The target is a toxin from Methylococcales, possibly a single domain of it.

Target sequence: MQIKKTVLADEDLVDIYLYGSQNFGQSQAERYFAEINQAFSFLAVNPWVANERPEFVPPARIHPHGKHLIVYTVEDDFLLIVRVLHQRMDIKQHI

Starting nanobody, numbered sequentially: DVQLVESGGGLVQPGGSLRLSCAASESLSGIYLIAWYRQGPGEQRELVAVIFKNGITKYADSVKGRFTISRDNAKNMVYLLMSNLRPEDTAVYYCNRFPEEPWGQGTQVTVSS

Here is the predicted structure of the unmutated complex.
């Protein structure tokens, strides 16, 4: 399944990379970023591992990785990464 | 595929300024994120600055306030204006689409006292 990302998801990823580099060092930031991308690939193969959450409009699926929550939807022929939010953020306020 | 070619590097004294250029082979209007990276001697790659299609910019703390990234979609150019340069800014600088690998030739910036 092809992976696509929203504009805001790409901004989230840049922020995560910069935050990690600044606070934990370049090697750890790159490793964590690679792990997030591996999680995207896992979801592209296993898109149904998280249940759809109807409390969101539109409904979305949430997969945890590390300190972040991957918010995604399954479209007809692609996986859409909607956001990558820190686990302490209020998801409804950021979707 | 769009090719991105770096230029404008050189030797500069500490406190000096230098503008790097990143020339795209095709229109930038279809490219959402362009980044400058650098790699110093014996160091790992570092993301330095990112510019979004809508003009939003983000910077590493190490260069914030000294470096400015900009894009000119009409000319298919991205620039990195580097000011108040320090010896630790010595590196090969690369531009590429974020988060793609920046494996062009790069442009060498050397800041020496």

The structures and binding outcomes described here are all predictions, with no laboratory measurement behind them.

The first variant, F52Y/Y59R/F98A, is expected to be a weaker binder than the starting nanobody, which remains the working design. Originally, the binder's Phe52 (CDR2) and Phe98 (CDR3) both rest on target Val14, also reaching Glu11 and Phe33 respectively, while its Tyr59 makes little contact. The variant cannot be placed reliably, so the loss of the Phe98 ring is only a plausible cause.

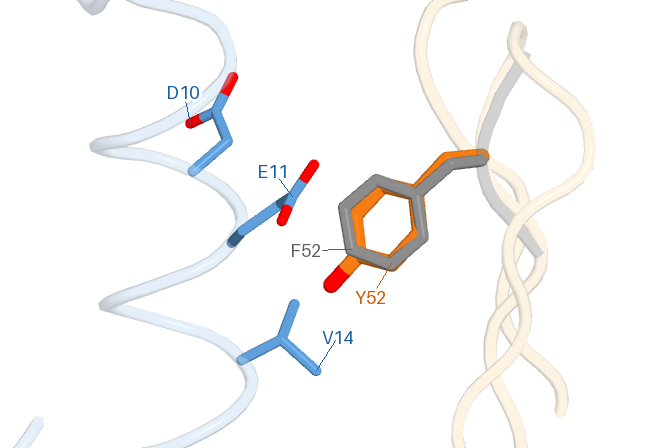
F52Y beside target Asp10, Glu11 and Val14, with the old side chain gray, the new one orange and target residues blue. Only one of the repeated predictions is pictured each time, with dashes for its possible hydrogen bonds; a bond that most other predictions lack is treated as absent in the text.

With Y32M/V50I/F52I, predicted binding is essentially unchanged, and the mutations are not kept. In CDR1, Met32 only grazes target Val7, where tyrosine packed. Ile50 still meets target Val14, whereas Ile52 leaves it and retains Glu11. New contacts from neighbouring CDR2 residues to target Val7 and Glu11 may offset the losses.

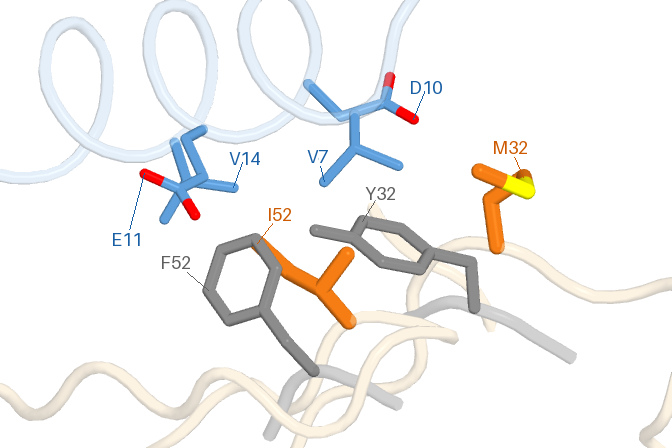
F52I and Y32M near target Val7, Asp10, Glu11 and Val14.

V50M/K58W, both in CDR2, is predicted to be harmful. In the working design, Val50 and Lys58 lie against target Val14, and the lysine forms a salt bridge with target Asp15. No dependable model of the variant emerges, but tryptophan cannot supply that charge, and both replacements may crowd the site.

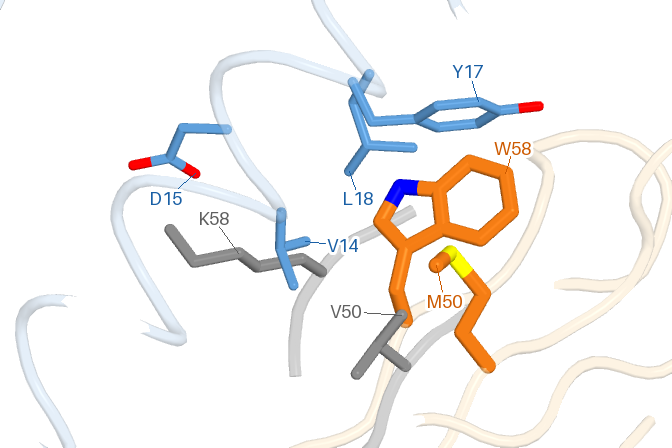
K58W and V50M with target Val14, Asp15, Tyr17 and Leu18.

For F98I/P99Y, predicted affinity decreases. Both original CDR3 residues lean on target Phe33, with Phe98 also covering target Val14. Moving the aromatic ring one position along may spoil this hydrophobic fit, although the new contacts are uncertain.

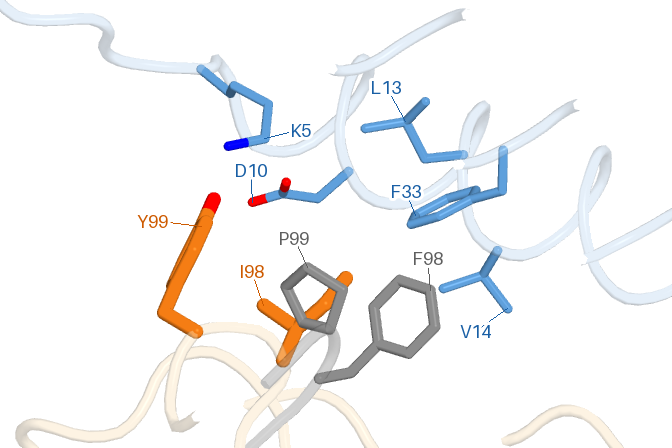
F98I and P99Y among target Lys5, Asp10, Leu13, Val14 and Phe33.

The single mutation L33D reduces predicted binding. Leu33, in CDR1, sits against target Asp10, so aspartate would bring two negative charges together. Repulsion is a reasonable inference, though there is no trustworthy structure to check it against.

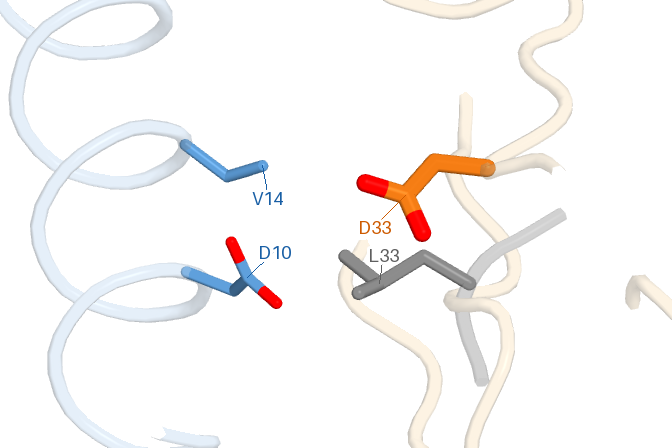
L33D beside target Asp10 and Val14.

P99L is predicted to be helpful and enters the working design. Leucine keeps proline's contact with target Phe33 and also reaches Tyr17, suggesting that a longer aliphatic side chain covers this aromatic patch better. Elsewhere, binder Phe52 gains target Asp10 as binder Leu33 loses it, and Lys58 of the binder picks up target Glu11.

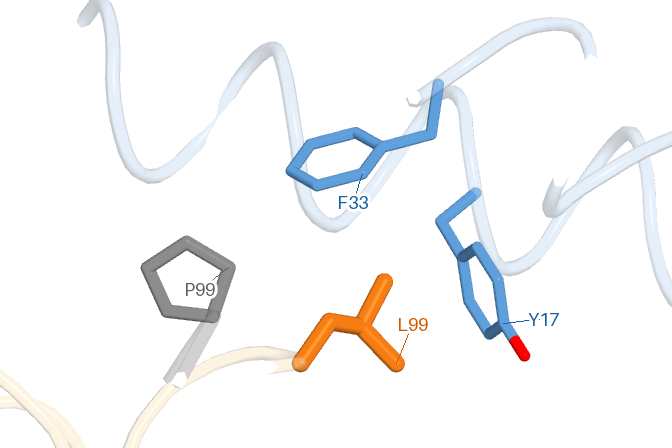
P99L with target Tyr17 and Phe33.

Adding I56H/K58R increases predicted affinity, and both mutations are carried forward. Where Ile56 simply touched target Glu11, His56 also forms a hydrogen bond. Arg58 makes salt bridges to both target Glu11 and Asp15, whereas lysine paired only with Asp15. Binder Asn54 joins in, bonding to Glu11 and resting on target Val7. These donors appear to suit the acidic face of the helix, though the two mutations' shares cannot be separated.

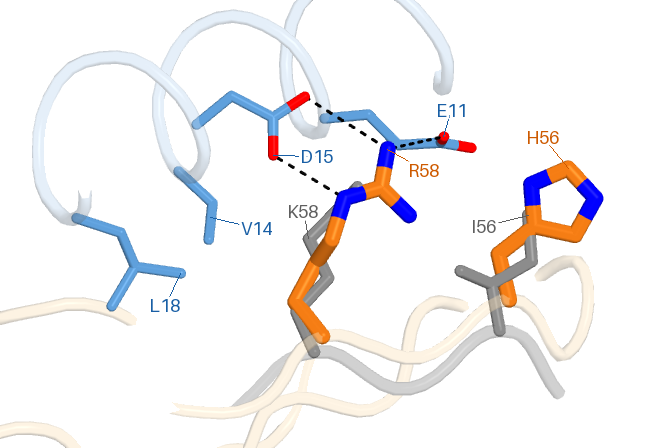
K58R and I56H near target Glu11, Val14, Asp15 and Leu18.

The F52D variant is expected to be a much weaker binder. The Phe52 ring spans target Asp10, Glu11 and Val14. Aspartate would remove that cover and put a carboxylate beside two others, a likely explanation even though the variant's position on the target is unresolved.

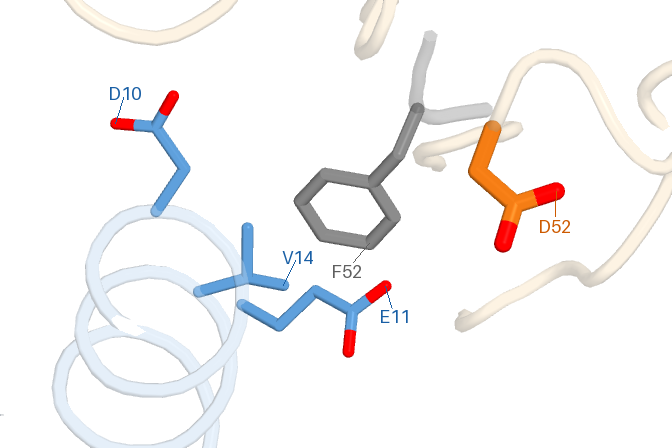
F52D alongside target Asp10, Glu11 and Val14.

With L33I, the modelled interface improves, and the working design takes the mutation. Leu33 by now only brushes target Asp10 and Val14, while isoleucine settles against Asp10, perhaps because it branches closer to the backbone. In the binder's framework, Asp61 also gains a backbone hydrogen bond with target Gln22.

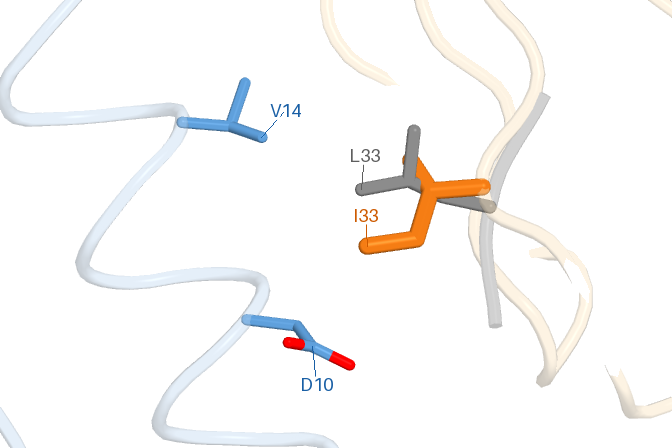
L33I next to target Asp10 and Val14.

V50L lowers predicted affinity. Leucine still touches target Val14, but binder Leu47 loses target Tyr17 and Leu18, and binder Arg58 comes away from Val14. The longer side chain may hold its neighbours off the helix.

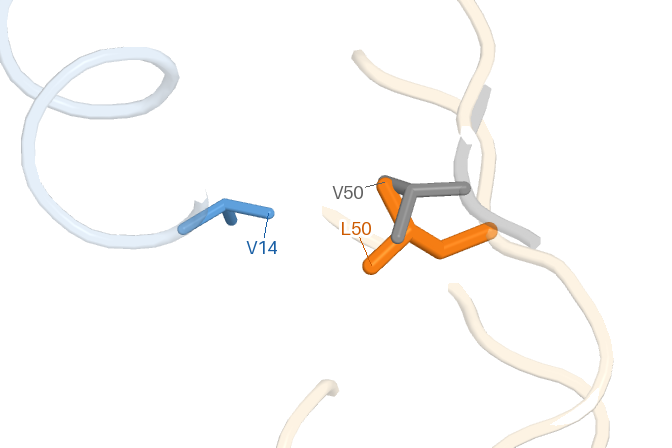
V50L facing target Val14.

N54R/H56T/E100P is predicted to be harmful. Arg54 turns the hydrogen bond with target Glu11 into a salt bridge, while Thr56 bonds to the same glutamate without histidine's packing. Binder Phe52 loses target Asp10, and framework Gln44 gains a hydrogen bond to target Ser27. Binder position 100 has no lasting contact in either form. The lost packing may outweigh the polar gains.

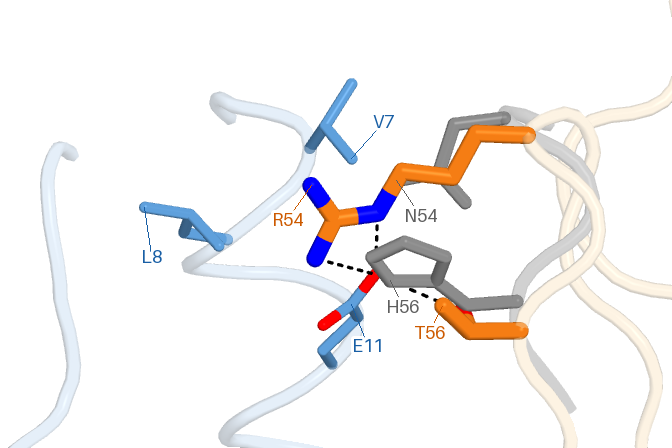
N54R and H56T around target Val7, Leu8 and Glu11.

Under N54K/R58H/L99F, predicted binding is sharply reduced. Histidine is shorter than arginine and mostly neutral, so it is unlikely to keep the salt bridges to target Glu11 and Asp15. The other mutations alter residues that meet target Val7, Glu11, Tyr17 and Phe33, and without a credible complex the cause stays open.

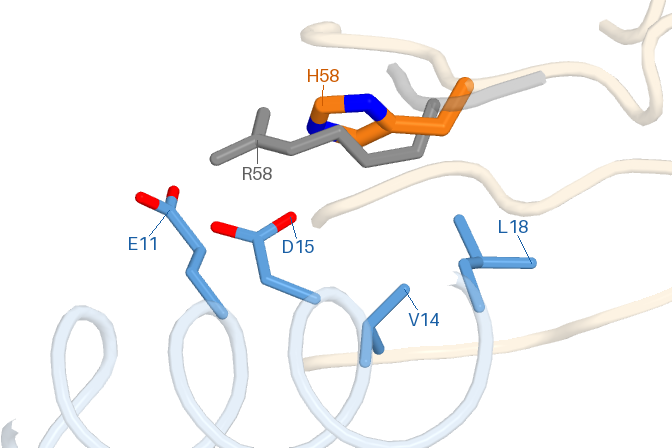
R58H with target Glu11, Val14, Asp15 and Leu18.

Y32N/I33L/I34V is expected to be a stronger binder and becomes the working design. Tyr32 no longer holds a steady contact, whereas Asn32 hydrogen-bonds to the target backbone at Lys5 and Thr6, bonds to Asp10, and nestles against Val7 and Asp10. The restored Leu33 still meets target Asp10, and Val34, like the isoleucine before it, stays off the interface. Binder Lys53 and Phe98 gain target Val7 and Leu13 respectively, while binder Asp61 gives up its backbone bond. The asparagine's small amide looks like the main contributor, but this variant does not isolate it.

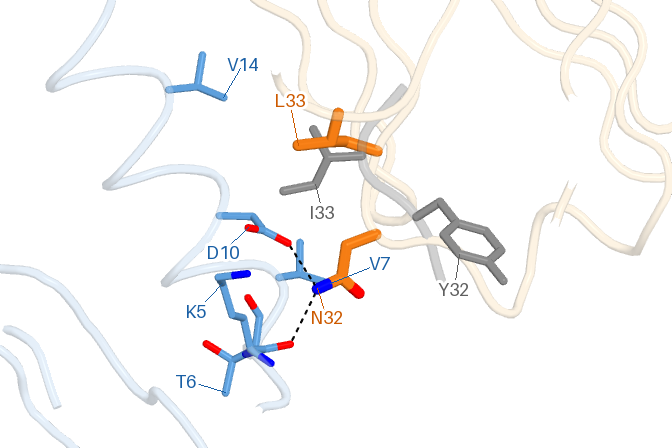
Y32N and I33L near target Lys5, Thr6, Val7, Asp10 and Val14.

With V50F, the modelled interface deteriorates markedly. The ring maintains contact with target Val14, but framework Leu47 again loses target Leu18. Taken with V50L, this suggests limited room at position 50, although the contacts alone do not explain so large a drop.

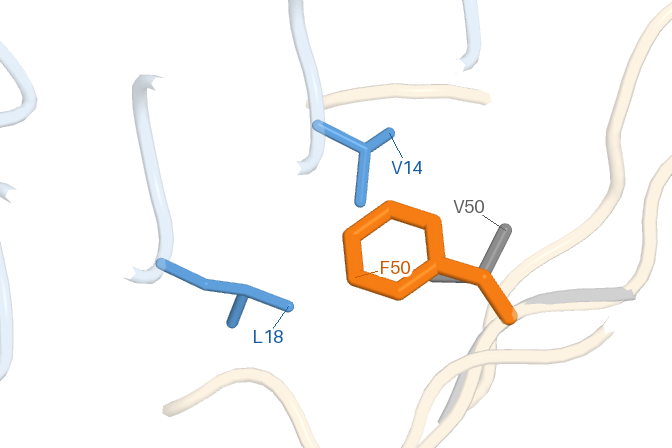
V50F beside target Val14 and Leu18.

N32T/N54V/F98M brings a large decrease in predicted affinity. Thr32 touches target Asp10 but makes none of asparagine's hydrogen bonds, Val54 cannot bond to target Glu11, and Met98 misses target Leu13. Binder Leu33 and Lys53 lose their contacts too. A new hydrogen bond from framework Gln44 to target Ser27 apparently cannot make up for losses in all three loops.

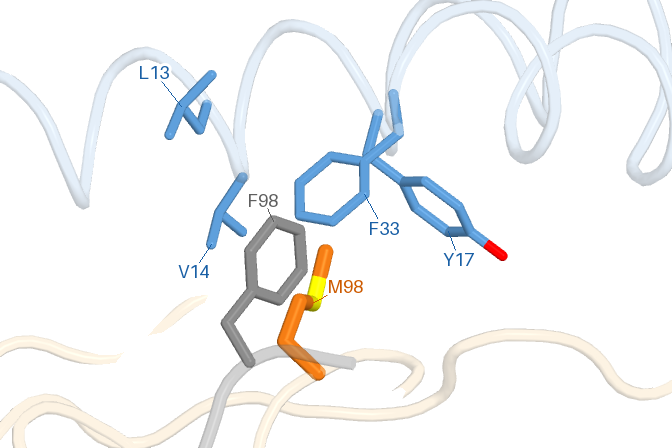
F98M among target Leu13, Val14, Tyr17 and Phe33.

For Y59N/F98I, predicted binding is reduced. Binder position 59 only skims target Leu18 with either side chain. Ile98 holds target Val14 and Phe33 but gives up Leu13 and Tyr17, and binder Asn32 loses its bond to the backbone of target Thr6. The smaller hydrophobic surface at 98 seems the likelier cause.

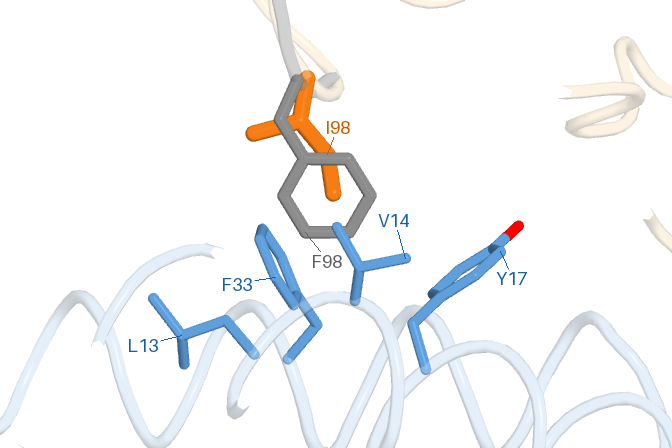
F98I with target Leu13, Val14, Tyr17 and Phe33.

N32F is predicted to be very harmful. The phenyl ring cannot replace the amide's hydrogen bonds to target Lys5, Thr6 and Asp10, and it scarcely reaches Asp10 at all. Binder Leu33 and Lys53 also part from target Asp10 and Val7. As a lone mutation, this supports the idea that the site favors a small polar group over bulk.

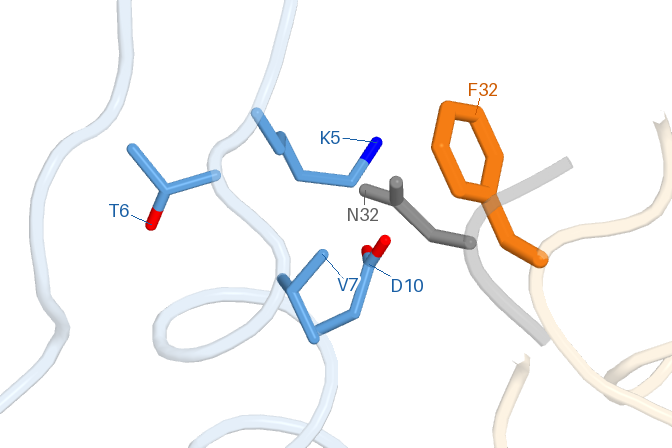
N32F near target Lys5, Thr6, Val7 and Asp10.

The variant L28I/K53L/N54R is expected to be a weaker binder. Binder position 28 remains out of steady contact, and Leu53 rests on target Val7 as lysine did. Arg54 gains a salt bridge to target Glu11 while binder Arg58 loses its own, so the arginines may compete for one carboxylate. The binder's Leu33 and Phe52 also slip off target Asp10.

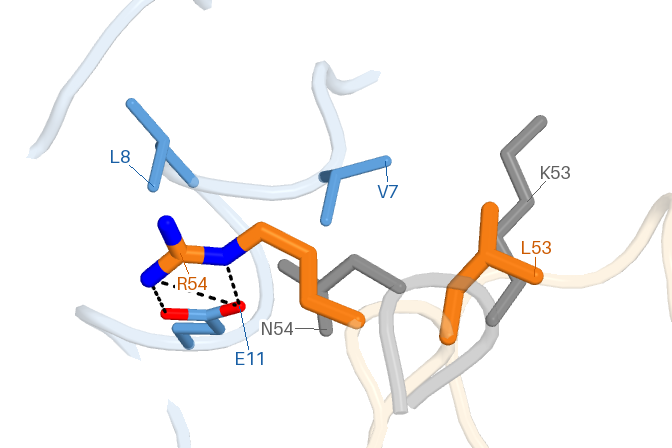
N54R and K53L beside target Val7, Leu8 and Glu11.

With L33N/R58D/F98T, predicted affinity falls steeply. Asp58 reverses the charge facing target Glu11 and Asp15, Thr98 removes the ring from the hydrophobic patch, and Asn33 replaces the leucine lying against target Asp10. Any of these could contribute, and the variant has no well-defined binding mode to tell them apart.

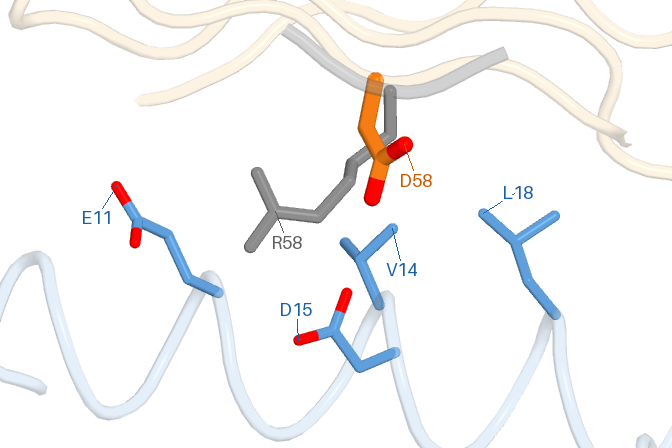
R58D alongside target Glu11, Val14, Asp15 and Leu18.

The best design overall carries Y32N/I34V/I56H/K58R/P99L, with position 33 back at its original leucine. Its interface is modelled with confidence, and it is expected to be a much stronger binder than the starting nanobody.

Final sequence: DVQLVESGGGLVQPGGSLRLSCAASESLSGINLVAWYRQGPGEQRELVAVIFKNGHTRYADSVKGRFTISRDNAKNMVYLLMSNLRPEDTAVYYCNRFLEEPWGQGTQVTVSS

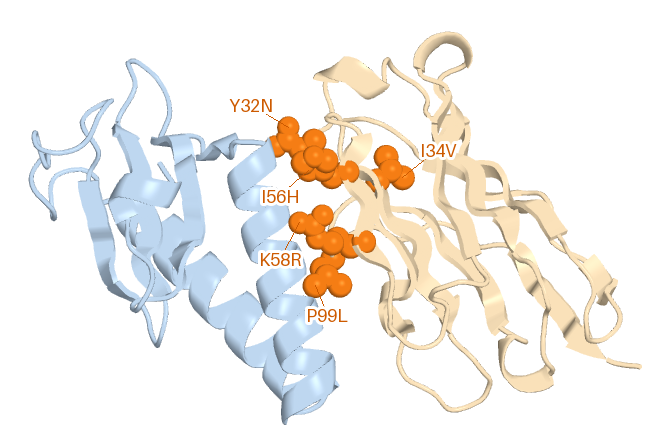
The final complex, with the target pale blue, the binder pale orange and side chains that differ from the start as orange spheres.

The predictions favor a binder that covers the target's hydrophobic helical surface and offers hydrogen-bond donors and positive charge to the acids beside it. In CDR3, that means an aromatic Phe98 over target Leu13, Val14, Tyr17 and Phe33, with an aliphatic Leu99 sharing the last two. In CDR2, it means a compact Val50 and a hydrophobic residue such as Phe52 on target Val14, Asn54 and His56 bonding to target Glu11, and Arg58 bridging target Glu11 and Asp15. In CDR1, Asn32 is favored for reaching the target backbone and Asp10, next to leucine or isoleucine at 33. Framework Leu47 extends the cover to target Tyr17 and Leu18, while the binder's Arg45 and Asp61 bond to target Gln26 and Gln22.

The predictions disfavor aspartate at binder positions 33 and 52, leucine or phenylalanine at 50, and phenylalanine at 32. With less certainty, because these mutations appear only in combination, they also argue against shrinking Phe98, replacing Asn54 or removing the positive charge at 58.